Student: I'd like to understand what makes an antibody better against malonate decarboxylase subunit delta from Acidocella. Here are the target and the starting antibody, a heavy and a light variable domain, each chain numbered sequentially from its first residue.
Target sequence: MEQFQIRIEPARPAPGGRRLASLGVNASGNLELLVERSLPPGEAVFDIATAATGFRDLWEAVISDLCARLPVGGLHFSINDGGARPDVVGLRLMQGAALMEQPA
Starting antibody, heavy then light: VH: QVQLQESGPGLVKPSETLSLTCTVSGGSVSGHFHSWIRQPPGKGLEWIGYIHSKLIPTYNPSLKSRVTISVDTAKNQFSLNLNSVTAADTAVYYCARALLIEIPGDDRINELAVWGQGTPVTVSS VL: DIVMTQSPLSLPVTPGEPASMSCRSSQSLVDEDGNNFLDWYLQKPGQSPQLLIYLASERFSGVSDRFSGSGSGTNFTLKISRVEAEDVGVYYCMQNYLLPRTFGPGTKVDIK

Predicted complex (target, then binder):
């Protein structure tokens, strides 16, 4: 188990008013995600707990790519990863950002 | 009903580590946000940080370099360690648990609804 | 950090009469949906804080309807319609909008 934080600044502000969303499951090859709107709108934070050690650079690459495409400023992502592949990681993070963009 | 109880030494020497434990009863520590808050004598409240299950905790930037919050699911507890204490760290320390309150739009918010009784800690030679 | 201020810092009250106190934040606590992330707590003498009001105006479960919260943006008010002896203590506001969570300095309510 490895734990680390990736901070993105500057980040474009995430639209929408939703404060909290969760999705996914903590299972082998999958990840559980909790997203909270709790940061200043110009930054985003990703806290990762992962079963796979030594992949911080890959996480940074996936997250940097996501943030280049989507406005995530103000969002705090808490990730519990069971060893998901990069494409599953990217999908789950995009799904979480999309949930936070939706109003009621 | 979920209940929280702080425990730990009431006296800590300067430069040492303050270690406190919060025991959760009537519910599981897993799947919930738990916080530490402190109150210096005659002063207001300061939020220290929170932890959700075994995820990476979030800390007040003012304390981040010295603080560690952790969870022990086997004992149903979460803990606070504060390194290199000084007299300024003398306070009553509270543990607290967030209640997720549902609001319109299928959304939820975290509110500090359950508090322990508090434990006084004095930092003195 | 969002700085919270409260006034008055000391509020002597007479049982049976109304009481009012204010809280201000250094920046807006309102989101796009119009929700104001301002909480009120009461700390009775010798006790831990207890949640009274969340989202500026919503009473927490079990809290007397004598308590009401109002306000928006940066200015908030807590009112007690009829003060009782059990209402003595320190009332804190806290912003639940951005991390770190921050508390105001408190309003101490005492019987005259």
How does this first baseline sit?

Tutor: Everything here, structures and binding changes alike, is estimated from computed models; no experiment has tested it. In the model, the heavy chain lies over target strands. Its Phe33 and His52 pack on target Leu34, Tyr50 hydrogen-bonds to target Glu36, Lys54 uses its backbone to hydrogen-bond to target Gln3, and Ile56 packs on target Gln3, Phe4 and Asp47. In the third heavy loop, Asp107 packs on target Arg18 and Arg19, and its side chain hydrogen-bonds to the backbone of target Arg19 and Leu20. The light chain covers nearby loops: Glu32 meets target Gly16, Phe37 packs on target Arg19, Leu98 packs on target Leu39, and Leu99 pairs backbone to backbone with target Ser38. Light Arg101 forms a salt bridge with target Glu36.

Student: Take heavy Pro104Ile/Arg108Ser with light Leu98Phe/Leu99Gly. Does this mutant sacrifice binding strength?

Tutor: Yes, some predicted strength is sacrificed, so the baseline stays. Heavy Pro104 and Arg108, in the third heavy loop, make only slight contact with the target, whereas light Leu98 and Leu99, in the third light loop, pack on target Leu39 and Ser38. The mutant has no reliable modelled placement, so its new contacts can't be read. One plausible cost is Leu99Gly, since glycine has no side chain to pack on Ser38, but the four mutations aren't separated.

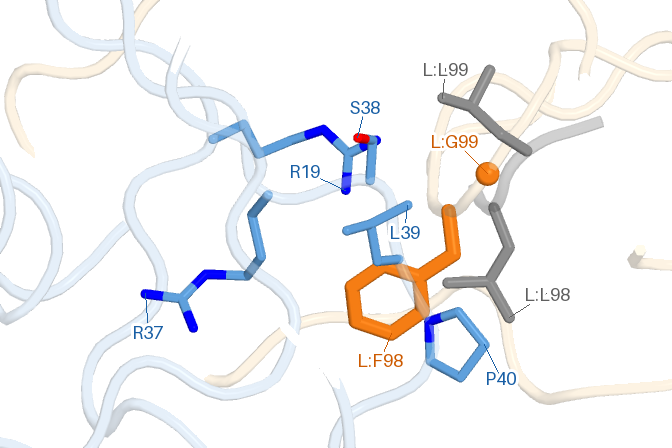
Light Leu98Phe and Leu99Gly near target Arg19, Arg37, Ser38, Leu39 and Pro40, with old side chains gray, new ones orange and target residues blue. Throughout, dashed lines are the polar contacts of just the one model drawn; the text follows the consensus of the predictions, so the two can differ.

Student: Next is heavy Lys54Leu/Arg108Tyr. Does it hurt the antibody's binding?

Tutor: No, it is predicted to help, a plain gain, and both mutations join the baseline. Position 54 is in the second heavy loop. Lys54 offered target Gln3 a backbone hydrogen bond; Leu54 packs on target Glu32, Leu33, Leu34, Ser78 and Asn80, and its backbone now hydrogen-bonds to Asn80. Nearby, His52 gains contact with target Ser78, while Ile56 trades Gln3 and Phe4 for Ala49. Tyr108 still only grazes target Arg19 and Leu20, and Ile109 loses its packing on Arg19. The likeliest reason is that an uncharged, greasy leucine suits a patch containing two leucines, though Arg108Tyr came along and can't be ruled out.

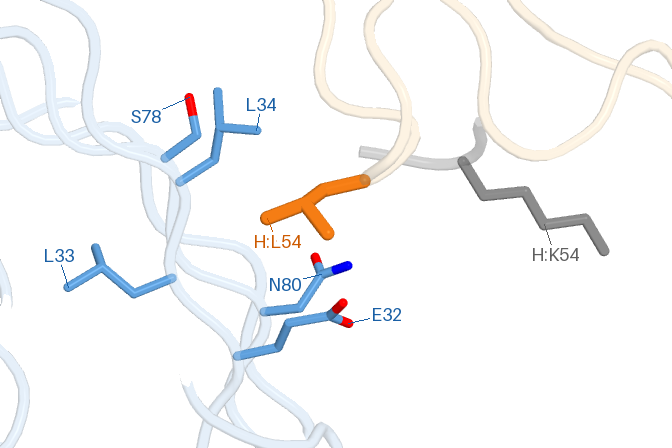
Heavy Lys54Leu with target Glu32, Leu33, Leu34, Ser78 and Asn80, the old antibody laid onto the new pose.

Student: Now heavy Ile56Met/Asp107Leu with light Phe37Trp/Leu98Thr. Determine whether this mutant retains, exceeds, or falls short of the baseline's binding.

Tutor: It falls far short in the predictions, and the baseline is kept. Before the change, heavy Ile56 packs on target Asp47, Ala49, Ser78 and Ile79, Asp107 holds the Arg18-Arg19-Leu20 stretch, light Phe37 packs on Arg19, and light Leu98 covers Ser38 and Leu39. Afterwards the model can't settle on a position for the mutant. Asp107Leu probably contributes, because leucine's side chain can't hydrogen-bond and carries no charge to offer two arginines. How the loss divides among the four is unknown.

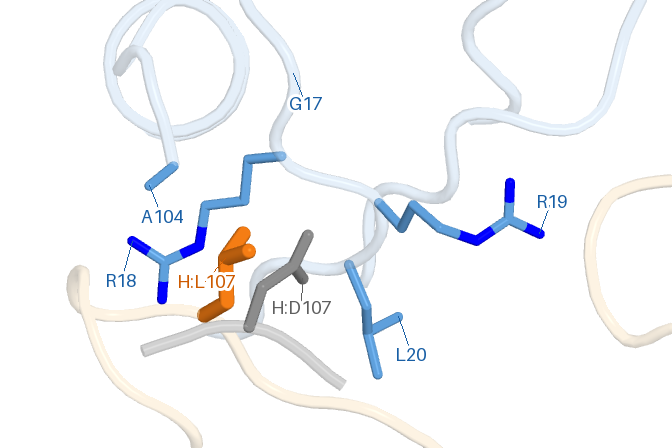
Heavy Asp107Leu near target Gly17, Arg18, Arg19, Leu20 and Ala104.

Student: What about heavy Ile56Phe with light Glu32Asp? Would that likely compromise the antibody's hold on the target?

Tutor: Yes, the modelled hold is badly compromised, and neither mutation is adopted. Heavy Ile56 sits against target Asp47, Ala49, Ser78 and Ile79, while light Glu32, in the first light loop, only brushes Gly16 and Gly17 in this baseline. With no trustworthy pose for the mutant, the contacts don't show why it fails. Phenylalanine is bulkier than isoleucine and may not fit this baseline as it stands, but that is a guess.

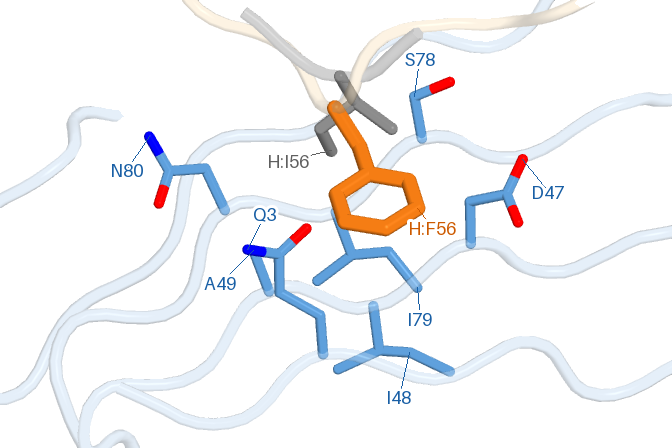
Heavy Ile56Phe near target Gln3, Asp47, Ile48, Ala49, Ser78, Ile79 and Asn80.

Student: Try heavy Tyr50Thr/Leu100Ile/Ile103Ala/Asp107Glu. Is it true that this would leave binding unaffected?

Tutor: No, predicted binding would drop sharply; the baseline stands. Tyr50, in the second heavy loop, hydrogen-bonds to target Glu36, and Asp107 grips Arg18, Arg19 and Leu20. Leu100 and Ile103 touch the target only lightly. No dependable pose emerges for the mutant. Threonine is much smaller than tyrosine, so the link to Glu36 may well be lost. Asp107Glu keeps the negative charge but lengthens the side chain, and its own effect can't be isolated here.

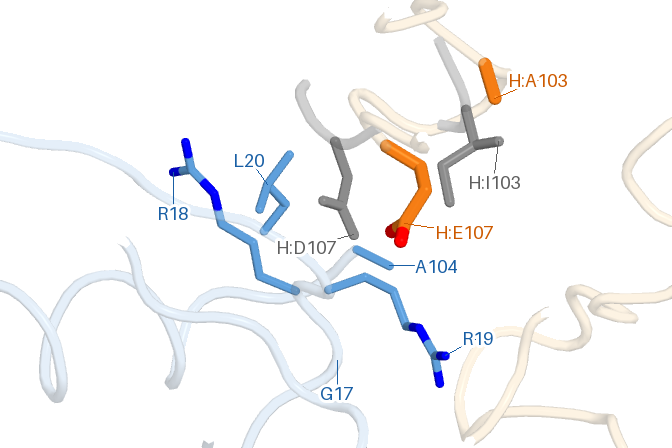
Heavy Asp107Glu and Ile103Ala near target Gly17, Arg18, Arg19, Leu20 and Ala104.

Student: Here is heavy Ile56Phe again, this time with light Phe37Leu. Classify the mutant as affinity-enhancing, affinity-reducing, or neutral.

Tutor: Affinity-reducing, and strongly so by prediction. The baseline keeps heavy Ile56 on its strand patch around target Asp47 and Ser78, and light Phe37, in the first light loop, on target Arg19. The mutant isn't placed reliably. Leucine lacks phenylalanine's aromatic ring, so it may cover Arg19 less well, yet the pair doesn't tell us which mutation matters.

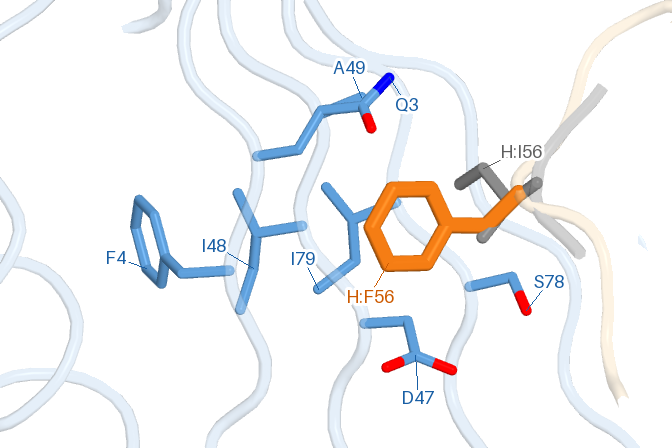
Heavy Ile56Phe near target Gln3, Phe4, Asp47, Ile48, Ala49, Ser78 and Ile79.

Student: And heavy Ile56Phe with light Tyr97Phe? Does that sacrifice binding strength?

Tutor: Yes, a great deal of predicted strength is sacrificed, and the baseline doesn't move. Light Tyr97, in the third light loop, packs on target Arg19 and hydrogen-bonds to it through its backbone. Tyr97Phe removes only a hydroxyl, which has no listed role in that bond, so the known contacts don't explain a loss this large. The mutant's own pose is too uncertain to help.

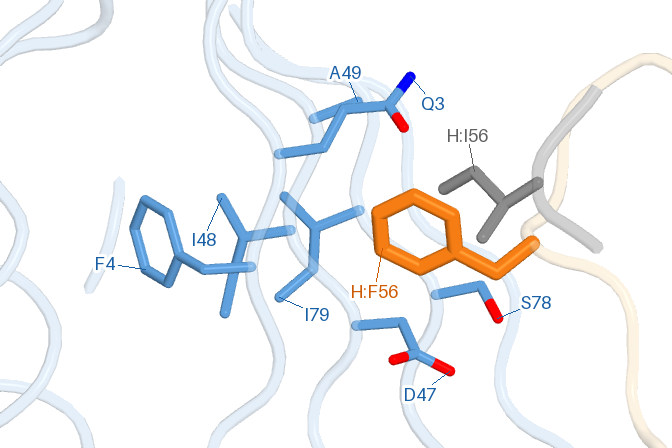
Heavy Ile56Phe, from the mutant with light Tyr97Phe, near target Gln3, Phe4, Asp47, Ile48, Ala49, Ser78 and Ile79.

Student: Consider heavy Tyr50Thr/Pro104Leu/Gly105Lys with light Tyr97Arg. Does it hurt binding?

Tutor: Yes, it is predicted to hurt binding severely, so nothing is carried forward. Heavy Tyr50 again stands to lose its hydrogen bond to target Glu36. Heavy Pro104 and Gly105 lie lightly against the target's end, near Pro103 and Ala104. Light Tyr97 sits on target Arg19, where an arginine would bring like charge against like, a probable part of the problem. The mutant has no firm pose, and the four mutations remain entangled.

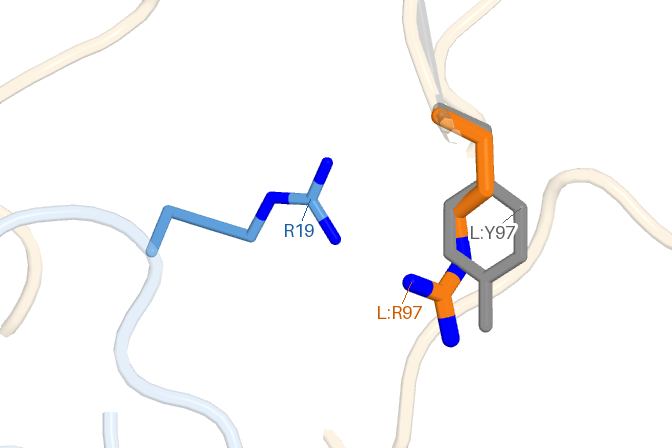
Light Tyr97Arg near target Arg19, the mutant laid onto the earlier design's pose.

Student: Next, heavy Leu54Phe/Thr58Arg. Determine whether it retains, exceeds, or falls short of the baseline's binding.

Tutor: It falls far short, as modelled, and Leu54 stays. Leu54 packs across target Glu32, Leu33, Leu34, Ser78 and Asn80, and Thr58, also in the second heavy loop, packs on target His76. No usable pose comes out for the mutant. Both replacements are considerably larger than the originals, so crowding is a reasonable suspicion, but either could be responsible.

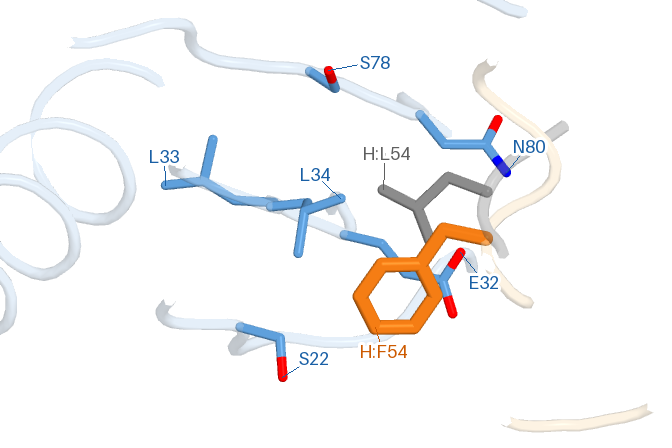
Heavy Leu54Phe near target Ser22, Glu32, Leu33, Leu34, Ser78 and Asn80.

Student: What about heavy Phe33Leu/Ile56Val? Would it likely compromise the hold on the target?

Tutor: Unlikely; the predicted hold stays about the same, and the baseline is retained. Phe33, in the first heavy loop, packs on target Leu34 and Glu36, while Leu33 keeps no steady contact. Val56 still packs on target Asp47 and Ser78 but gives up Ala49 and Ile79. Valine is a slightly smaller greasy side chain, which may be why the patch tolerates it. The pair suggests that Phe33's contacts aren't essential.

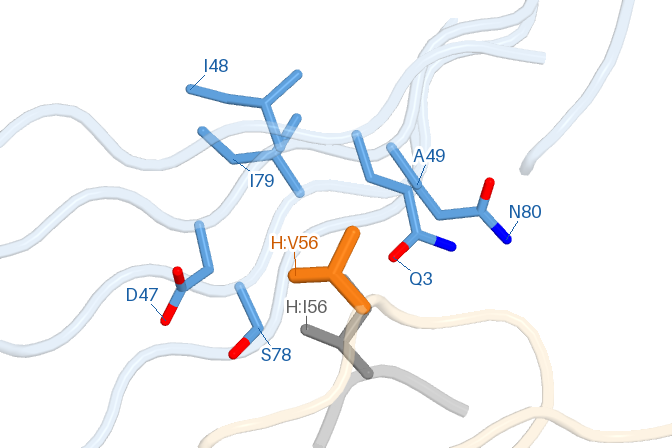
Heavy Ile56Val near target Gln3, Asp47, Ile48, Ala49, Ser78, Ile79 and Asn80.

Student: Then heavy Gly105Asn with light Leu98Met. Is it true that binding would be unaffected?

Tutor: No, predicted binding would drop steeply, and the baseline holds. Heavy Gly105 only skims target Pro103 and Ala104; light Leu98 packs on Ser38 and Leu39. Methionine is also greasy, so its chemistry alone hardly accounts for the loss. Asparagine adds a side chain where glycine has none, which might crowd the spot, but with no clear pose the cause stays open.

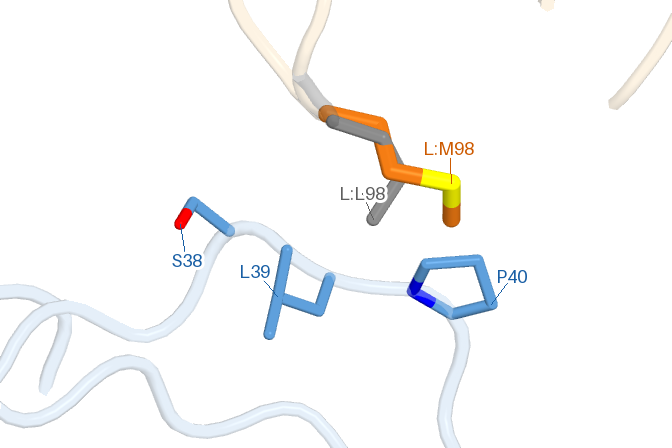
Light Leu98Met near target Ser38, Leu39 and Pro40.

Student: Now heavy Phe33His/His52Asn/Ile56Phe with light Phe37Leu. Classify it as affinity-enhancing, affinity-reducing, or neutral.

Tutor: Affinity-enhancing, with a large predicted gain, and all four mutations enter the baseline. His33 only grazes target Leu34 and Glu36. Asn52 still packs on Leu34 and hydrogen-bonds to Ser78, and adds a hydrogen bond to Glu36. Phe56 now packs on Gln3, Asp47, Ile48, Ala49, Ser78 and Ile79, a wider patch than Ile56 covered. Light Leu37 barely reaches Arg19. Elsewhere, heavy Tyr108 gains packing on Leu20 and Ile109 on Arg19, while heavy Thr58 loses its packing on His76 and light Tyr97 its packing on Arg19.

Ile56Phe/Phe37Leu without the other two was predicted to fail badly, so Phe33His and His52Asn together make the difference. Asn52's extra polar link to Glu36 may be part of it, but the two are never separated.

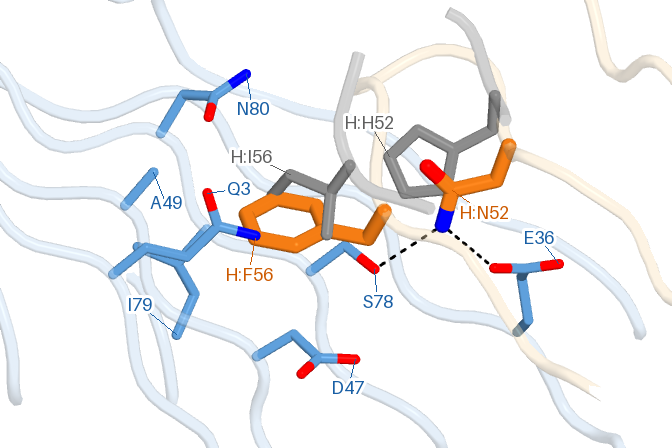
Heavy Ile56Phe and His52Asn near target Gln3, Glu36, Asp47, Ala49, Ser78, Ile79 and Asn80.

Student: From this new baseline, does heavy Asn52Asp with light Leu98Ala sacrifice binding strength?

Tutor: Yes, heavily, according to the predictions, so Asn52 and Leu98 remain. Asn52 hydrogen-bonds to target Glu36 and Ser78, and aspartate would set a negative charge beside the negative Glu36, a likely source of repulsion. Light Leu98Ala also shrinks the side chain that packs on Leu39. The mutant has no settled pose, and the two effects can't be split.

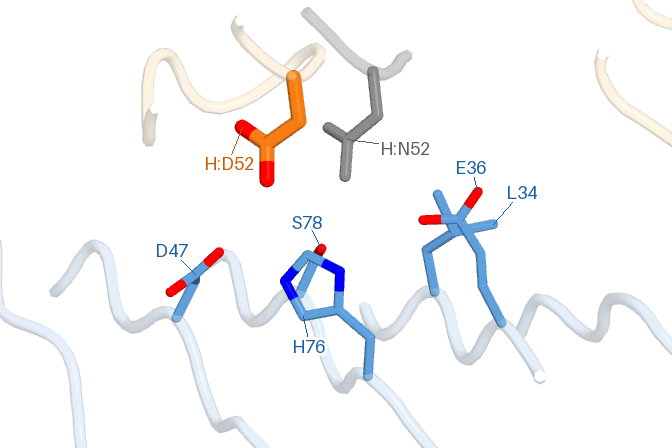
Heavy Asn52Asp near target Leu34, Glu36, Asp47, His76 and Ser78.

Student: Does heavy Thr58Ser with light Leu98Tyr hurt binding?

Tutor: No, predicted binding is essentially unchanged, and the baseline is kept. Ser58 skims target His76 just as Thr58 does. Light Tyr98 packs on Ser38, Leu39 and Pro40, where Leu98 reaches only Leu39, probably because tyrosine is larger. Heavy His33 also gains a hydrogen bond to Glu36, and light Leu37 packs on Arg19. Those additional contacts bring no predicted improvement, a reminder that more contact isn't automatically better.

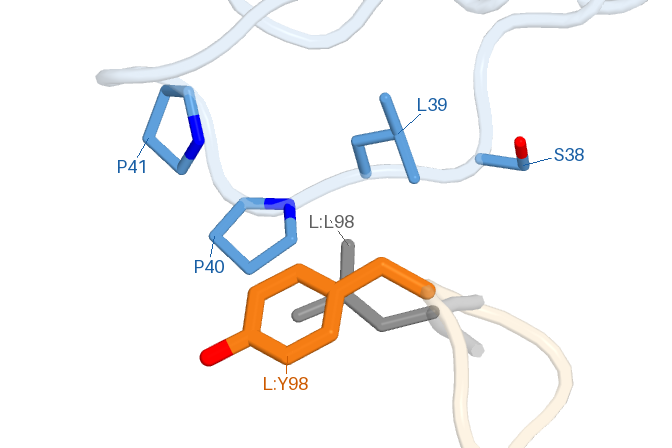
Light Leu98Tyr near target Ser38, Leu39, Pro40 and Pro41.

Student: Take heavy Asn52Glu/Leu54Lys/Phe56Pro with light Asn96Asp. Does it retain, exceed, or fall short of the baseline's binding?

Tutor: It falls far short by prediction, and none of it is kept. Three neighbors in the second heavy loop change at once: Asn52 beside target Glu36, Leu54 on the Leu33-Leu34 patch, and Phe56 on the patch around Asp47 and Ile79. Light Asn96 only touches Arg19. Glu52 would again put acid near acid, a probable penalty, but no sound pose exists to apportion the blame.

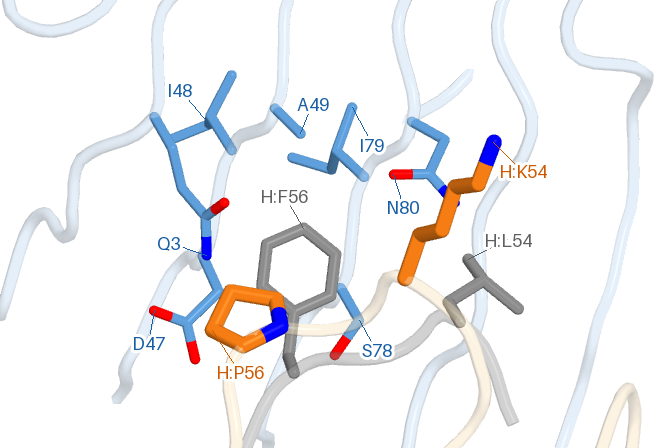
Heavy Leu54Lys and Phe56Pro near target Gln3, Asp47, Ile48, Ala49, Ser78, Ile79 and Asn80, the mutant laid onto the earlier design's pose.

Student: And light Glu32Thr/Asp33Glu? Would it likely compromise the hold?

Tutor: Unlikely; the hold is predicted to stay about the same, so the baseline doesn't change. Glu32 packs on target Gly16 and hydrogen-bonds to its backbone, whereas Thr32 just brushes Gly16 and Gly17. Glu33 keeps Gly17 but swaps Ala104 for Pro103. Light Asp31 gains a salt bridge with target Arg19 and Leu37 packs there, while heavy Ile109 lets go of it. The new attraction between opposite charges may offset what Glu32 gives up.

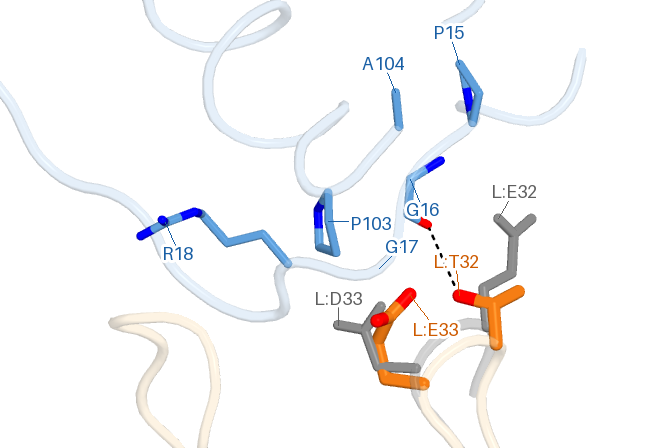
Light Glu32Thr and Asp33Glu near target Pro15, Gly16, Gly17, Arg18, Pro103 and Ala104.

Student: So which design stands as the best?

Tutor: The one carrying heavy Phe33His/His52Asn/Lys54Leu/Ile56Phe/Arg108Tyr and light Phe37Leu, predicted to bind far better than the starting antibody.
Best design, heavy then light: VH: QVQLQESGPGLVKPSETLSLTCTVSGGSVSGHHHSWIRQPPGKGLEWIGYINSLLFPTYNPSLKSRVTISVDTAKNQFSLNLNSVTAADTAVYYCARALLIEIPGDDYINELAVWGQGTPVTVSS VL: DIVMTQSPLSLPVTPGEPASMSCRSSQSLVDEDGNNLLDWYLQKPGQSPQLLIYLASERFSGVSDRFSGSGSGTNFTLKISRVEAEDVGVYYCMQNYLLPRTFGPGTKVDIK

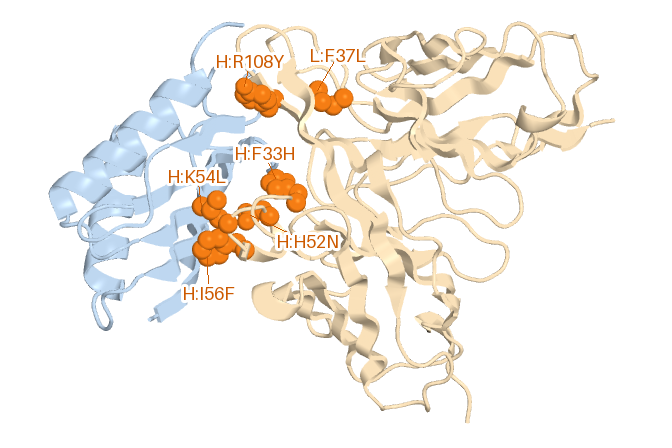
The whole complex, target pale blue and antibody pale orange, with side chains that differ from the start as orange spheres.

Student: What does this target want from a binder, then?

Tutor: The predictions favor a second heavy loop that is greasy at two points and polar between them. Position 54 favors leucine over the Leu33-Leu34 patch; phenylalanine and lysine there appear only in failing combinations. Position 56 wants a greasy side chain against Asp47, Ala49, Ser78 and Ile79. Isoleucine and valine serve in the earlier setting, and phenylalanine pays off only alongside His33 and Asn52. At 52, neutral asparagine suits Glu36 and Ser78, while both acids come with large losses, so avoid negative charge there.

Keep heavy Tyr50 for Glu36 and heavy Asp107 for the Arg18-Arg19 stretch; every mutant changing either is predicted to do far worse, though always with other mutations present. On the light chain, keep Tyr97 by Arg19, and be wary of adding positive charge there. Position 98 accepts leucine or tyrosine over Leu39, while its other replacements sit in losing combinations. Leave Leu99 on Ser38, with the caution that its one replacement was never tested alone. Light 32 and 33 look more forgiving, since Thr32 with Glu33 costs nothing noticeable.